# Designing a nanobody against a DUF3783 domain-containing protein

How does a binder cover a surface where oily and charged groups sit side by side? That is the problem posed by this site on a DUF3783 domain-containing protein from Lachnospiraceae. A helix presents glutamates and an arginine next to a phenylalanine and a methionine, while a nearby strand and loop offer nonpolar side chains and hydrogen-bonding groups. A binder has to bury the greasy parts without cutting polar groups off from both water and a partner.

Target sequence: MAQTILLFRINRDKYAVVQNVCRTLGIRIIDVARKDYSQKLGTLAQIQGFTREAKKYDGPEFPAEMLIFSEMNSDQVDVFLAEYKKSGVEPIALKAVITGNNIFWTAERTQKELLREHLFMSNIYKSNM

Starting nanobody (VHH, 119 residues): EVQLVESGGGLVQPGGSLTLSCAASGSSISDYLMAWYRQAPGKKRELVAGIGRSLMINYMDSVKGRFTISRDNAKNSVYLQMNSLRAEDTAVYYCAAVAFLPEGDTEYWGQGTLVTVSS

Co-folded model of the target and the binder:
């Protein structure tokens, strides 16, 4: 039930902004350690019914910063994004809301899928299909 | 394989509003990035708005703040709410679904619905 944000390799200046916004809005922050990137989003967000699996992630750090919203509706997400924007710091490119489908994805899979969507969306804007 | 049918197009005055709908069948849209494109006569088809499987949304600059894309996976439908319409929004609007597959991305398209913005 508590609004929660999962953070993955967020650069120092952006992290400070996220902390301030979350403090103001009462949003819980979960800093996900690299060793946990093979866990499901539901596990990392501490959702009831998800348990930690006995596997570690031993791959490289994610190529991009990533922020995942948990237990937040569209209005709550919009408020967070508006407050973040006031800081003037660059946006975090990869963002997602936990859904009934992606809650079972690992953090690693989530990063890969969000990068694919991001590249697709960026190429479409540039290429005028 | 997914089939897409757009509806909601029509003639509207500048400043007016329309809601476009895209009904999907054959597959659940929860597995797809969904997008609205438009094409005006003599112009290239352009992305208007996209909404990802994890609800990441992007808009072309000229529609930002006026158009809202949404998806309802339970109803297998995608919507485009268009407000503050302008003459330059006149186009055929297409719904598209993108599957991200290991061997490459596959796109599925609807037949389009005409939106005319005219005094």
């Amino acid at each position: 039930m508590a609004q929660t944000i999962l953070l993955f390799r967020i650069n120092r200046d952006k992290y400070a902004v996220v902390q301030n916004v979350c403090r103001t809005l009462g949003i819980r922050i979960i800093d996900v350690a690299r060793k946990d990137y093979s866990q499901k989003l539901g596990t990392l967000a501490q959702i009831q019914g998800f348990t930690r699996e006995a596997k570690k992630y031993d791959g490289p750090e994610f190529p991009a910063e990533m922020l995942i919203f948990s237990e937040m509706n569209s209005d709550q997400v919009d408020v967070f994004l508006a407050e973040y924007k006031k800081s003037g710091v660059e946006p975090i490119a990869l963002k997602a809301v936990i859904t009934g489908n992606n809650i079972f994805w690992t953090a690693e899979r989530t990063q890969k899928e969000l990068l694919r969507e991001h590249l697709f969306m960026s190429n479409i804007y540039k290429s005028n299909m | 394989e997914v089939q897409l049918v757009e509806s909601g197009g029509g003639l509207v005055q500048p400043g007016g509003s329309l809601t476009l709908s895209c009904a999907a069948s054959g597959s659940s849209i929860s597995d797809y990035l969904m997008a609205w494109y438009r094409q005006a006569p003599g112009k290239k088809r352009e992305l208007v708005a996209g909404i990802g499987r994890s609800l990441m949304i992007n808009y072309m600059d000229s529609v930002k703040g006026r158009f809202t894309i949404s998806r309802d996976n339970a109803k297998n439908s995608v919507y485009l709410q268009m407000n503050s319409l302008r003459a330059e929004d006149t186009a055929v609007y297409y719904c598209a679904a993108v599957a991200f597959l290991p061997e490459g991305d596959t796109e599925y398209w609807g037949q389009g619905t005409l939106v005319t913005v005219s005094s």

All structures and binding effects described here are computed predictions, not measurements. Residues are numbered sequentially along each chain, not by an antibody scheme. Each design applies script-chosen substitutions to the current lead, meaning the best design so far, which at first is the starting nanobody.

Design 1. G52H puts a histidine in the binder's CDR2, where glycine only grazes target E117. The variant is expected to bind far more weakly than the current lead. Its position on the target cannot be modelled reliably, so the reason is a guess: a ring may crowd a spot that had no side chain before.

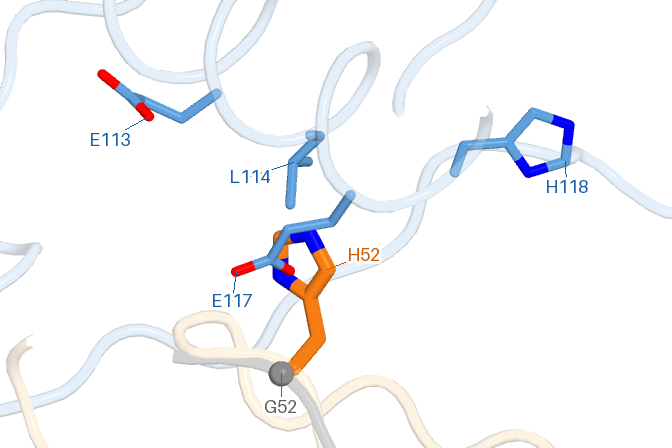
G52H laid onto the earlier design's pose, with the old residue in gray, the new side chain in orange and target E113, L114, E117 and H118 in blue. Throughout, dashed lines are the polar contacts of just the one model drawn; a bond that most other predictions lack is treated as absent in the text.

Design 2. The substitutions are G50F/G52H/S54L/Y59W. The two glycines brush target M121 and E117, respectively. Binder S54 rests against target A96 and hydrogen-bonds to N102 and, backbone to backbone, to V97, while the backbone of binder Y59 bonds to target Y125. The predicted outcome is a large loss of binding. No dependable structure emerges, and since G52H is costly by itself, the other substitutions cannot be judged.

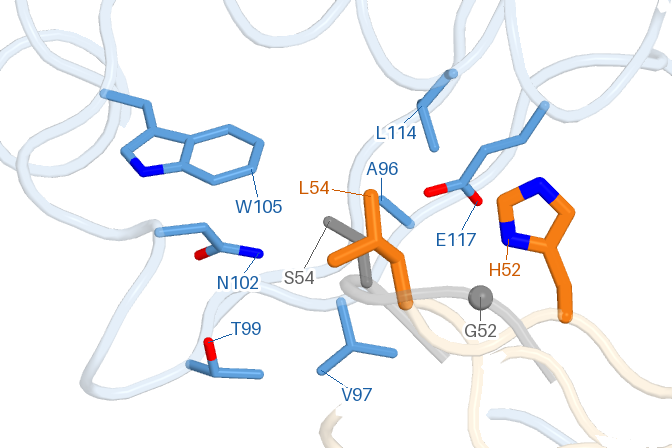
S54L and G52H, with target A96, V97, N102, W105 and E117.

Design 3. F100T replaces a CDR3 phenylalanine that lies across R116, E117 and F120 on the target helix. The modelled complex seems much more loosely bound. Its geometry is uncertain, but a short, branched threonine probably cannot cover the surface that the flat ring does.

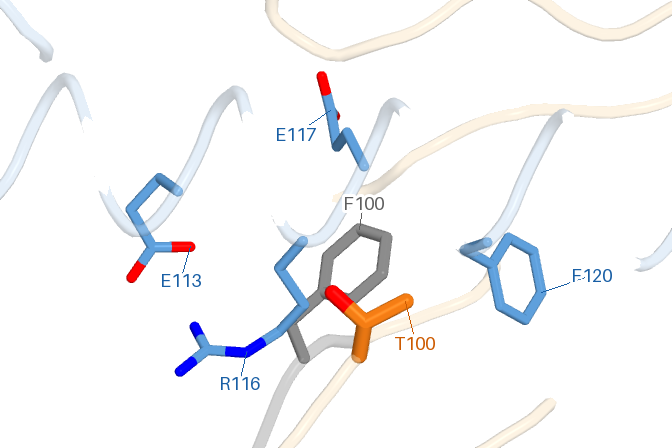
F100T, with target E113, R116, E117 and F120.

Design 4. F100W exchanges the same ring, seated on target R116, E117 and F120, for a larger aromatic one. For binding, the substitution is predicted to be harmful. The new contacts cannot be trusted, but the result suggests that being aromatic is not enough and that size and shape matter too.

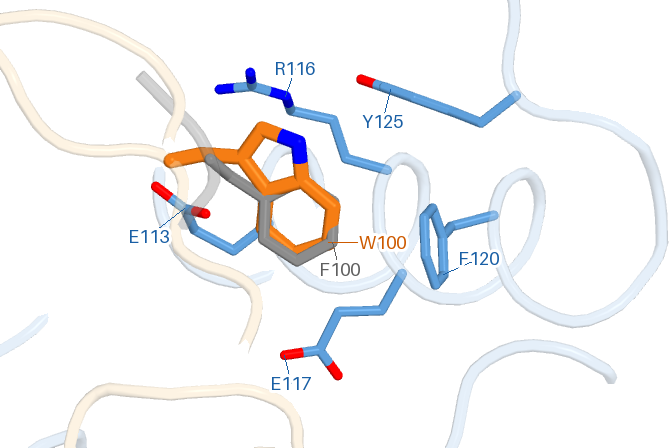
F100W, with target R116, E117, F120 and Y125.

Design 5. D31T/R53Y/S54T/L101K touches all three binder CDRs. D31 skims target N101, R53 forms salt bridges with target E113 and E117, S54 meets target A96, V97 and N102, and L101 makes a backbone hydrogen bond to target R116. This binder is expected to be a far weaker hit than the current lead. It has no reliable placement. Removing a positive charge beside two glutamates is a plausible cost, though no substitution is isolated here.

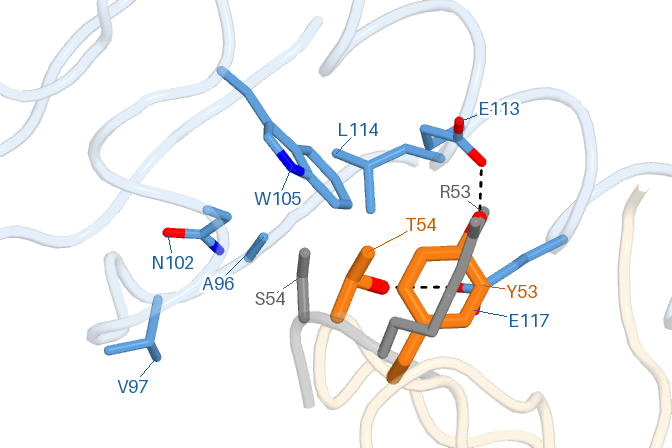
S54T and R53Y, with target A96, V97, N102, E113 and E117.

Design 6. S54P alters the CDR2 serine that touches target A96, hydrogen-bonds to N102 and pairs with the backbone of V97. The modelled interface is plausibly much less stable. The bound arrangement is unresolved, but proline lacks an amide hydrogen and restricts the backbone, and either property could disrupt pairing with the target strand.

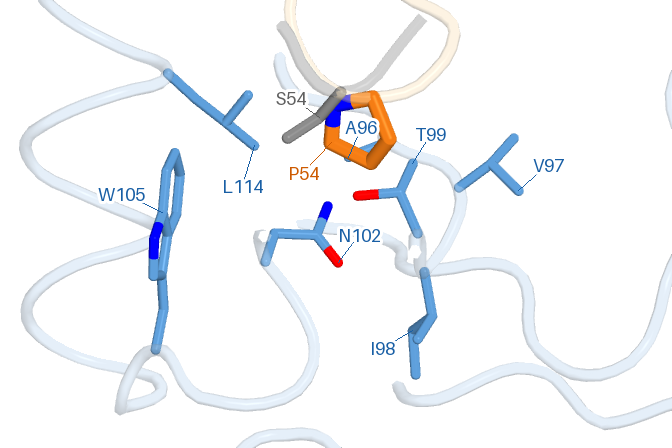
S54P laid onto the earlier design's pose, with target A96, V97, T99 and N102.

Design 7. F100S puts serine in place of the binder ring that covers target R116, E117 and F120. The variant is predicted to show weaker binding than the current lead, which is still the starting nanobody. Lost nonpolar contact is a likely reason, although without a credible structure nothing explains why serine costs less than threonine.

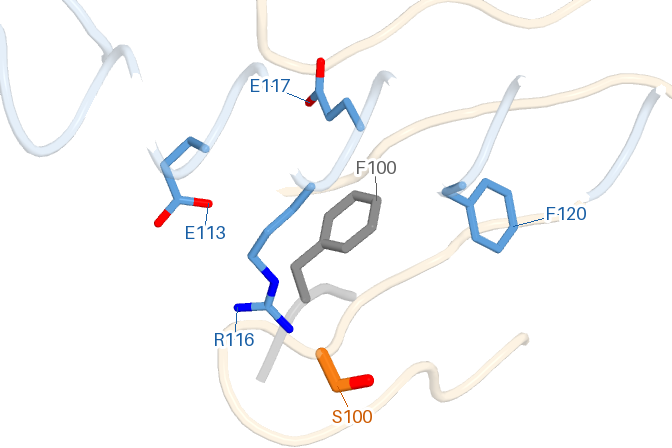
F100S laid onto the earlier design's pose, with target E113, R116, E117 and F120.

Design 8. S54F puts phenylalanine in place of the binder serine next to target A96, V97 and N102. The computed outcome is a large gain in binding, and this design becomes the current lead. F54 keeps the backbone bond to target V97 and trades the hydrogen bond to N102 for packing against target A96, N102, W105, E113, L114 and E117. Elsewhere, binder F100 gains a backbone hydrogen bond to target R116. The ring probably fills a partly nonpolar space between strand and helix that serine leaves open.

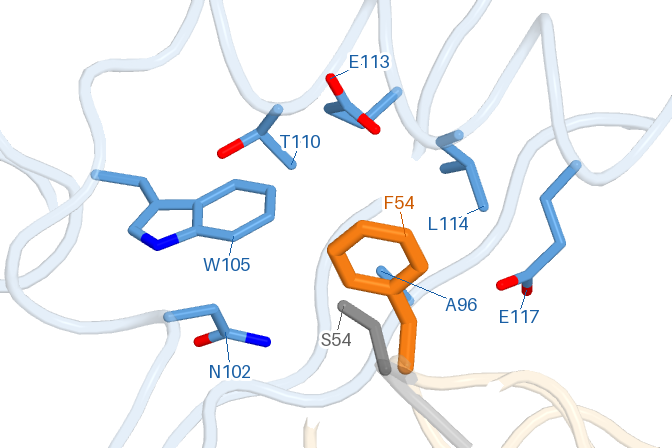
S54F, with target A96, N102, W105, E113, L114 and E117.

Design 9. R53K/F54M/L55Y/E107V changes the arginine bridging target E113 and E117, the new ring beside target W105, a leucine on target V97 and T99, and a glutamate on target F120. In the prediction, the complex seems about as tightly bound as before, so the lead is unchanged. Binder K53 keeps a salt bridge only to E113, and M54 occupies much of the ring's space. Y55 touches target T99, and V107 hardly reaches F120. Methionine may be a workable filler at 54, but gains and losses could be cancelling.

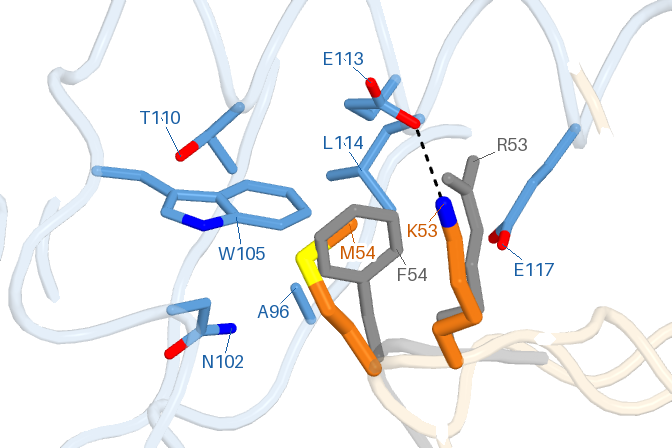
F54M and R53K, with target A96, W105, T110, E113, L114 and E117.

Design 10. N58K replaces a CDR2 asparagine that leans on target M121 and Y125. This binder is predicted to be a weaker hit than the current lead. Lysine retains only the M121 contact, and the backbone hydrogen bonds from binder L47 to target N128 and from binder Y59 to target Y125 disappear. A looser hold on the target's C-terminal end may be the cause.

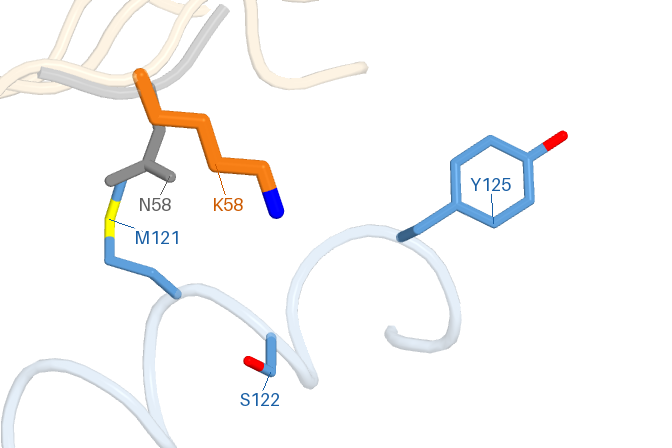
N58K, with target M121, S122 and Y125.

Design 11. F100R brings a positive charge to the position where the binder's ring covers target R116, E117 and F120. The modelled interface is plausibly far less stable. The arginine touches only F120, and target R116 loses its hydrogen bonds to the binder backbone at 100 and 101, along with its salt bridge to binder D105. Poorer packing is the likely problem, perhaps compounded by repulsion between the arginines.

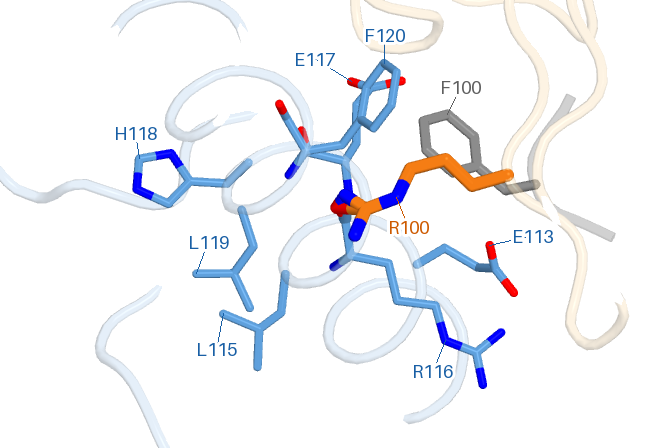
F100R, with target E113, R116, E117 and F120.

Design 12. S30Q lengthens a CDR1 side chain that hydrogen-bonds to target N101. For predicted binding, the substitution is essentially inconsequential, and it is not kept. Glutamine rests against N101 instead of bonding to it, so either the hydrogen bond is worth little or the new contact compensates.

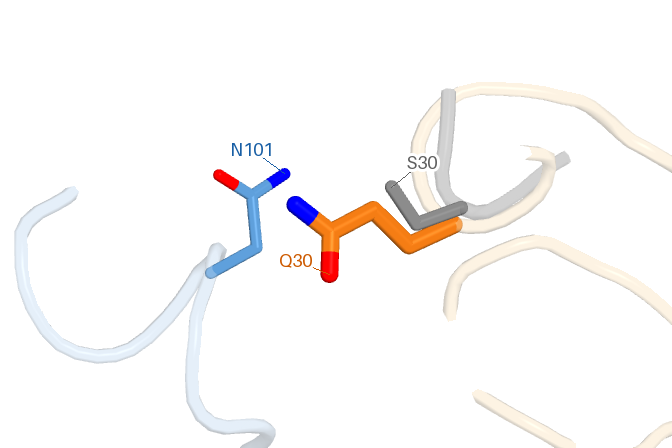
S30Q, with target N101.

Design 13. The substitutions are F54S/N58K/L101E/D105P. Binder F54 sits between the target's strand and helix, and N58 touches target M121 and Y125. Binder L101 bonds through its backbone to target R116, while binder D105 forms a salt bridge with R116 and touches F120. The predicted outcome is a gain in binding, and all four substitutions pass into the current lead. The nanobody shifts on the target. S54 again bonds to target N102, K58 touches M121, E101 keeps the backbone bond, and P105 lies on F120 with no salt bridge. Binder M56 also gains contact with target L94 and L114. Earlier single substitutions favor F54 and N58, so the gain may come from the CDR3 pair or the altered pose, but these cannot be separated.

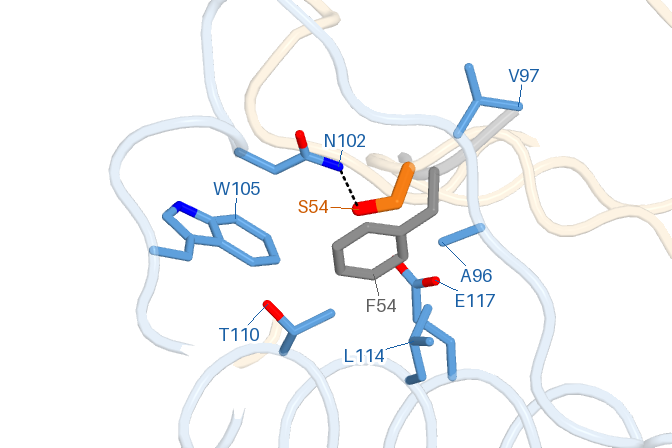
F54S, with target A96, V97, N102, W105 and L114.

Design 14. F100H swaps in a smaller, more polar ring where the binder's phenylalanine still spans target R116, E117 and F120. The variant is expected to bind much more weakly than the current lead. No trustworthy arrangement is found, but the result fits a surface that prefers phenylalanine's particular shape and nonpolar face.

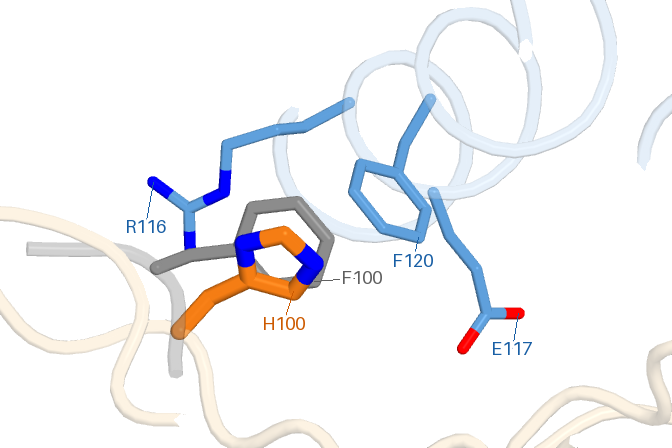
F100H, with target R116, E117 and F120.

Design 15. V98P changes a CDR3 valine that touches target F120. The computed outcome is a large loss of binding. Proline still reaches F120, but the nanobody moves, and binder S54 loses its backbone pairing with target V97 while gaining a hydrogen bond to E117. Proline may distort the base of CDR3, with effects that reach across the interface.

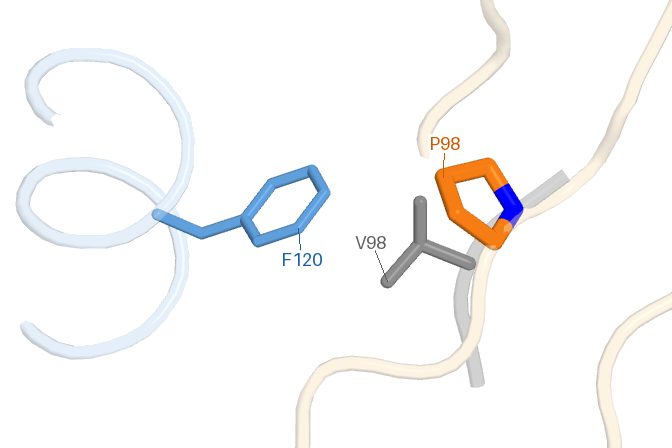
V98P, with target F120.

Design 16. G52Y/P105L replaces the binder glycine that grazes target E117 and the proline on target F120. The modelled complex seems more loosely bound. Y52 contacts target E117 and M121, and L105 stays on F120. However, the pose changes, binder S54 loses its hydrogen bond to target N102, and binder L55 leaves target V97. Making room for tyrosine may displace CDR2, though the leucine could also contribute.

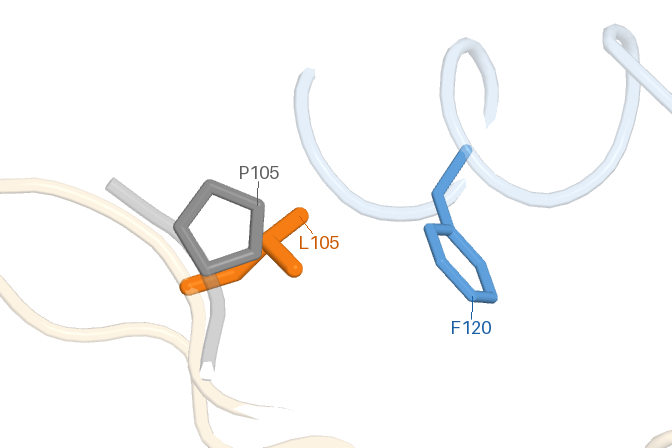
P105L, with target F120.

Design 17. S54F/E107V changes the binder serine bonded to target V97 and N102, and the glutamate lying on target F120. For binding, the pair is predicted to be beneficial, and both enter the current lead. F54 nestles against target A96, N102 and W105 while preserving the backbone bond, and V107 keeps contact with F120. Binder L55 now also reaches target F69, V77 and K95. Better nonpolar burial around CDR2 would agree with design 8, but each substitution's share is unknown.

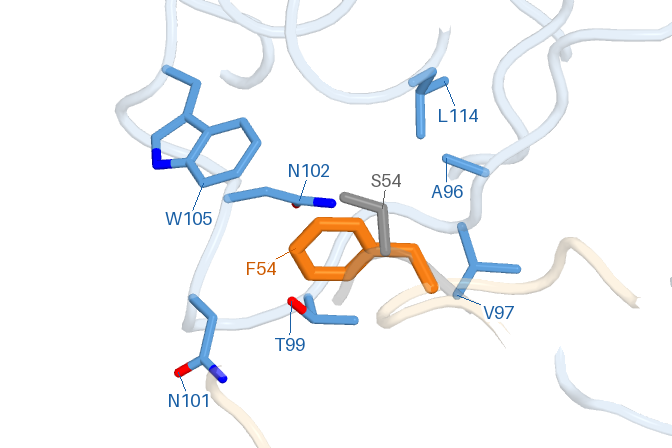
S54F, with target A96, V97, N102, W105 and L114.

Design 18. The substitutions are I51Y/L55K/K58R/F100R. Binder I51 lightly brushes target M121, and K58 rests on it. L55 sits among target F69, V77, K95, A96 and V97, and F100 covers target R116, E117 and F120. This binder is expected to be a far weaker hit than the current lead, and its placement is uncertain. F100R is already costly alone in design 11, and a lysine in the largely oily surroundings of position 55 probably adds to the penalty.

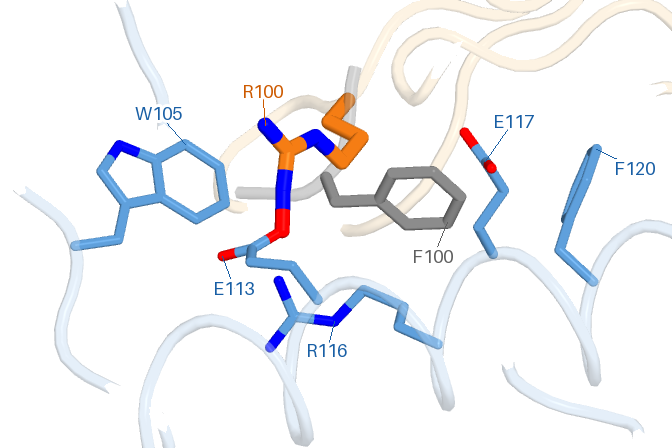
F100R, with target W105, E113, R116, E117 and F120.

The best overall is design 17, which carries S54F/N58K/L101E/D105P/E107V relative to the starting nanobody. It is predicted to bind far better than the start, and its interface is modelled with confidence.

Final sequence: EVQLVESGGGLVQPGGSLTLSCAASGSSISDYLMAWYRQAPGKKRELVAGIGRFLMIKYMDSVKGRFTISRDNAKNSVYLQMNSLRAEDTAVYYCAAVAFEPEGPTVYWGQGTLVTVSS

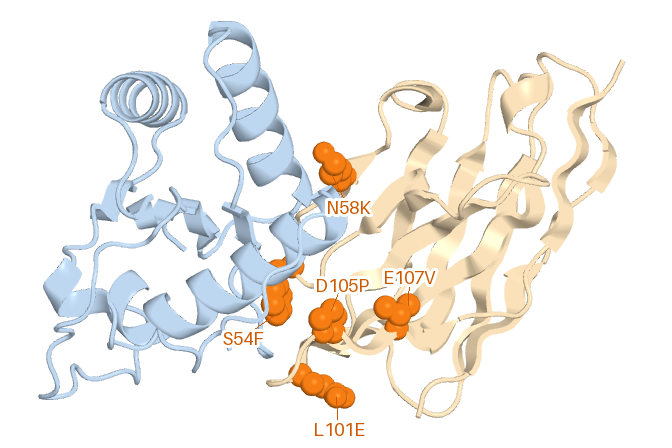
The whole final complex, with the target in pale blue, the binder in pale orange and the side chains that differ from the start as orange spheres.

What does this target want from a binder? In CDR2, the predictions favor a backbone at 54 that pairs with target V97 and a sizeable hydrophobic side chain there, with phenylalanine the best supported. Binder L55 and M56 extend the nonpolar contact over the target's strands and helices, while R53 supplies a positive partner for target E113 and E117. None of those three is tested alone, so their roles rest mainly on modelled contacts.

In CDR3, the predictions favor phenylalanine at 100 over every replacement tried, whether smaller, larger or charged. Binder V98, P105 and V107, with L33 from CDR1, complete a nonpolar cover around target F120, and the binder backbone at 100 and 101 hydrogen-bonds to target R116. K58, E101, P105 and V107 are supported only in combination, and N58K alone is unfavorable.

The predictions argue against bulky rings at binder position 52, proline at 54 or 98, and probably a charge at 55. Overall, they favor well-fitted hydrophobic side chains that leave the backbone hydrogen bonds to target V97 and R116 intact.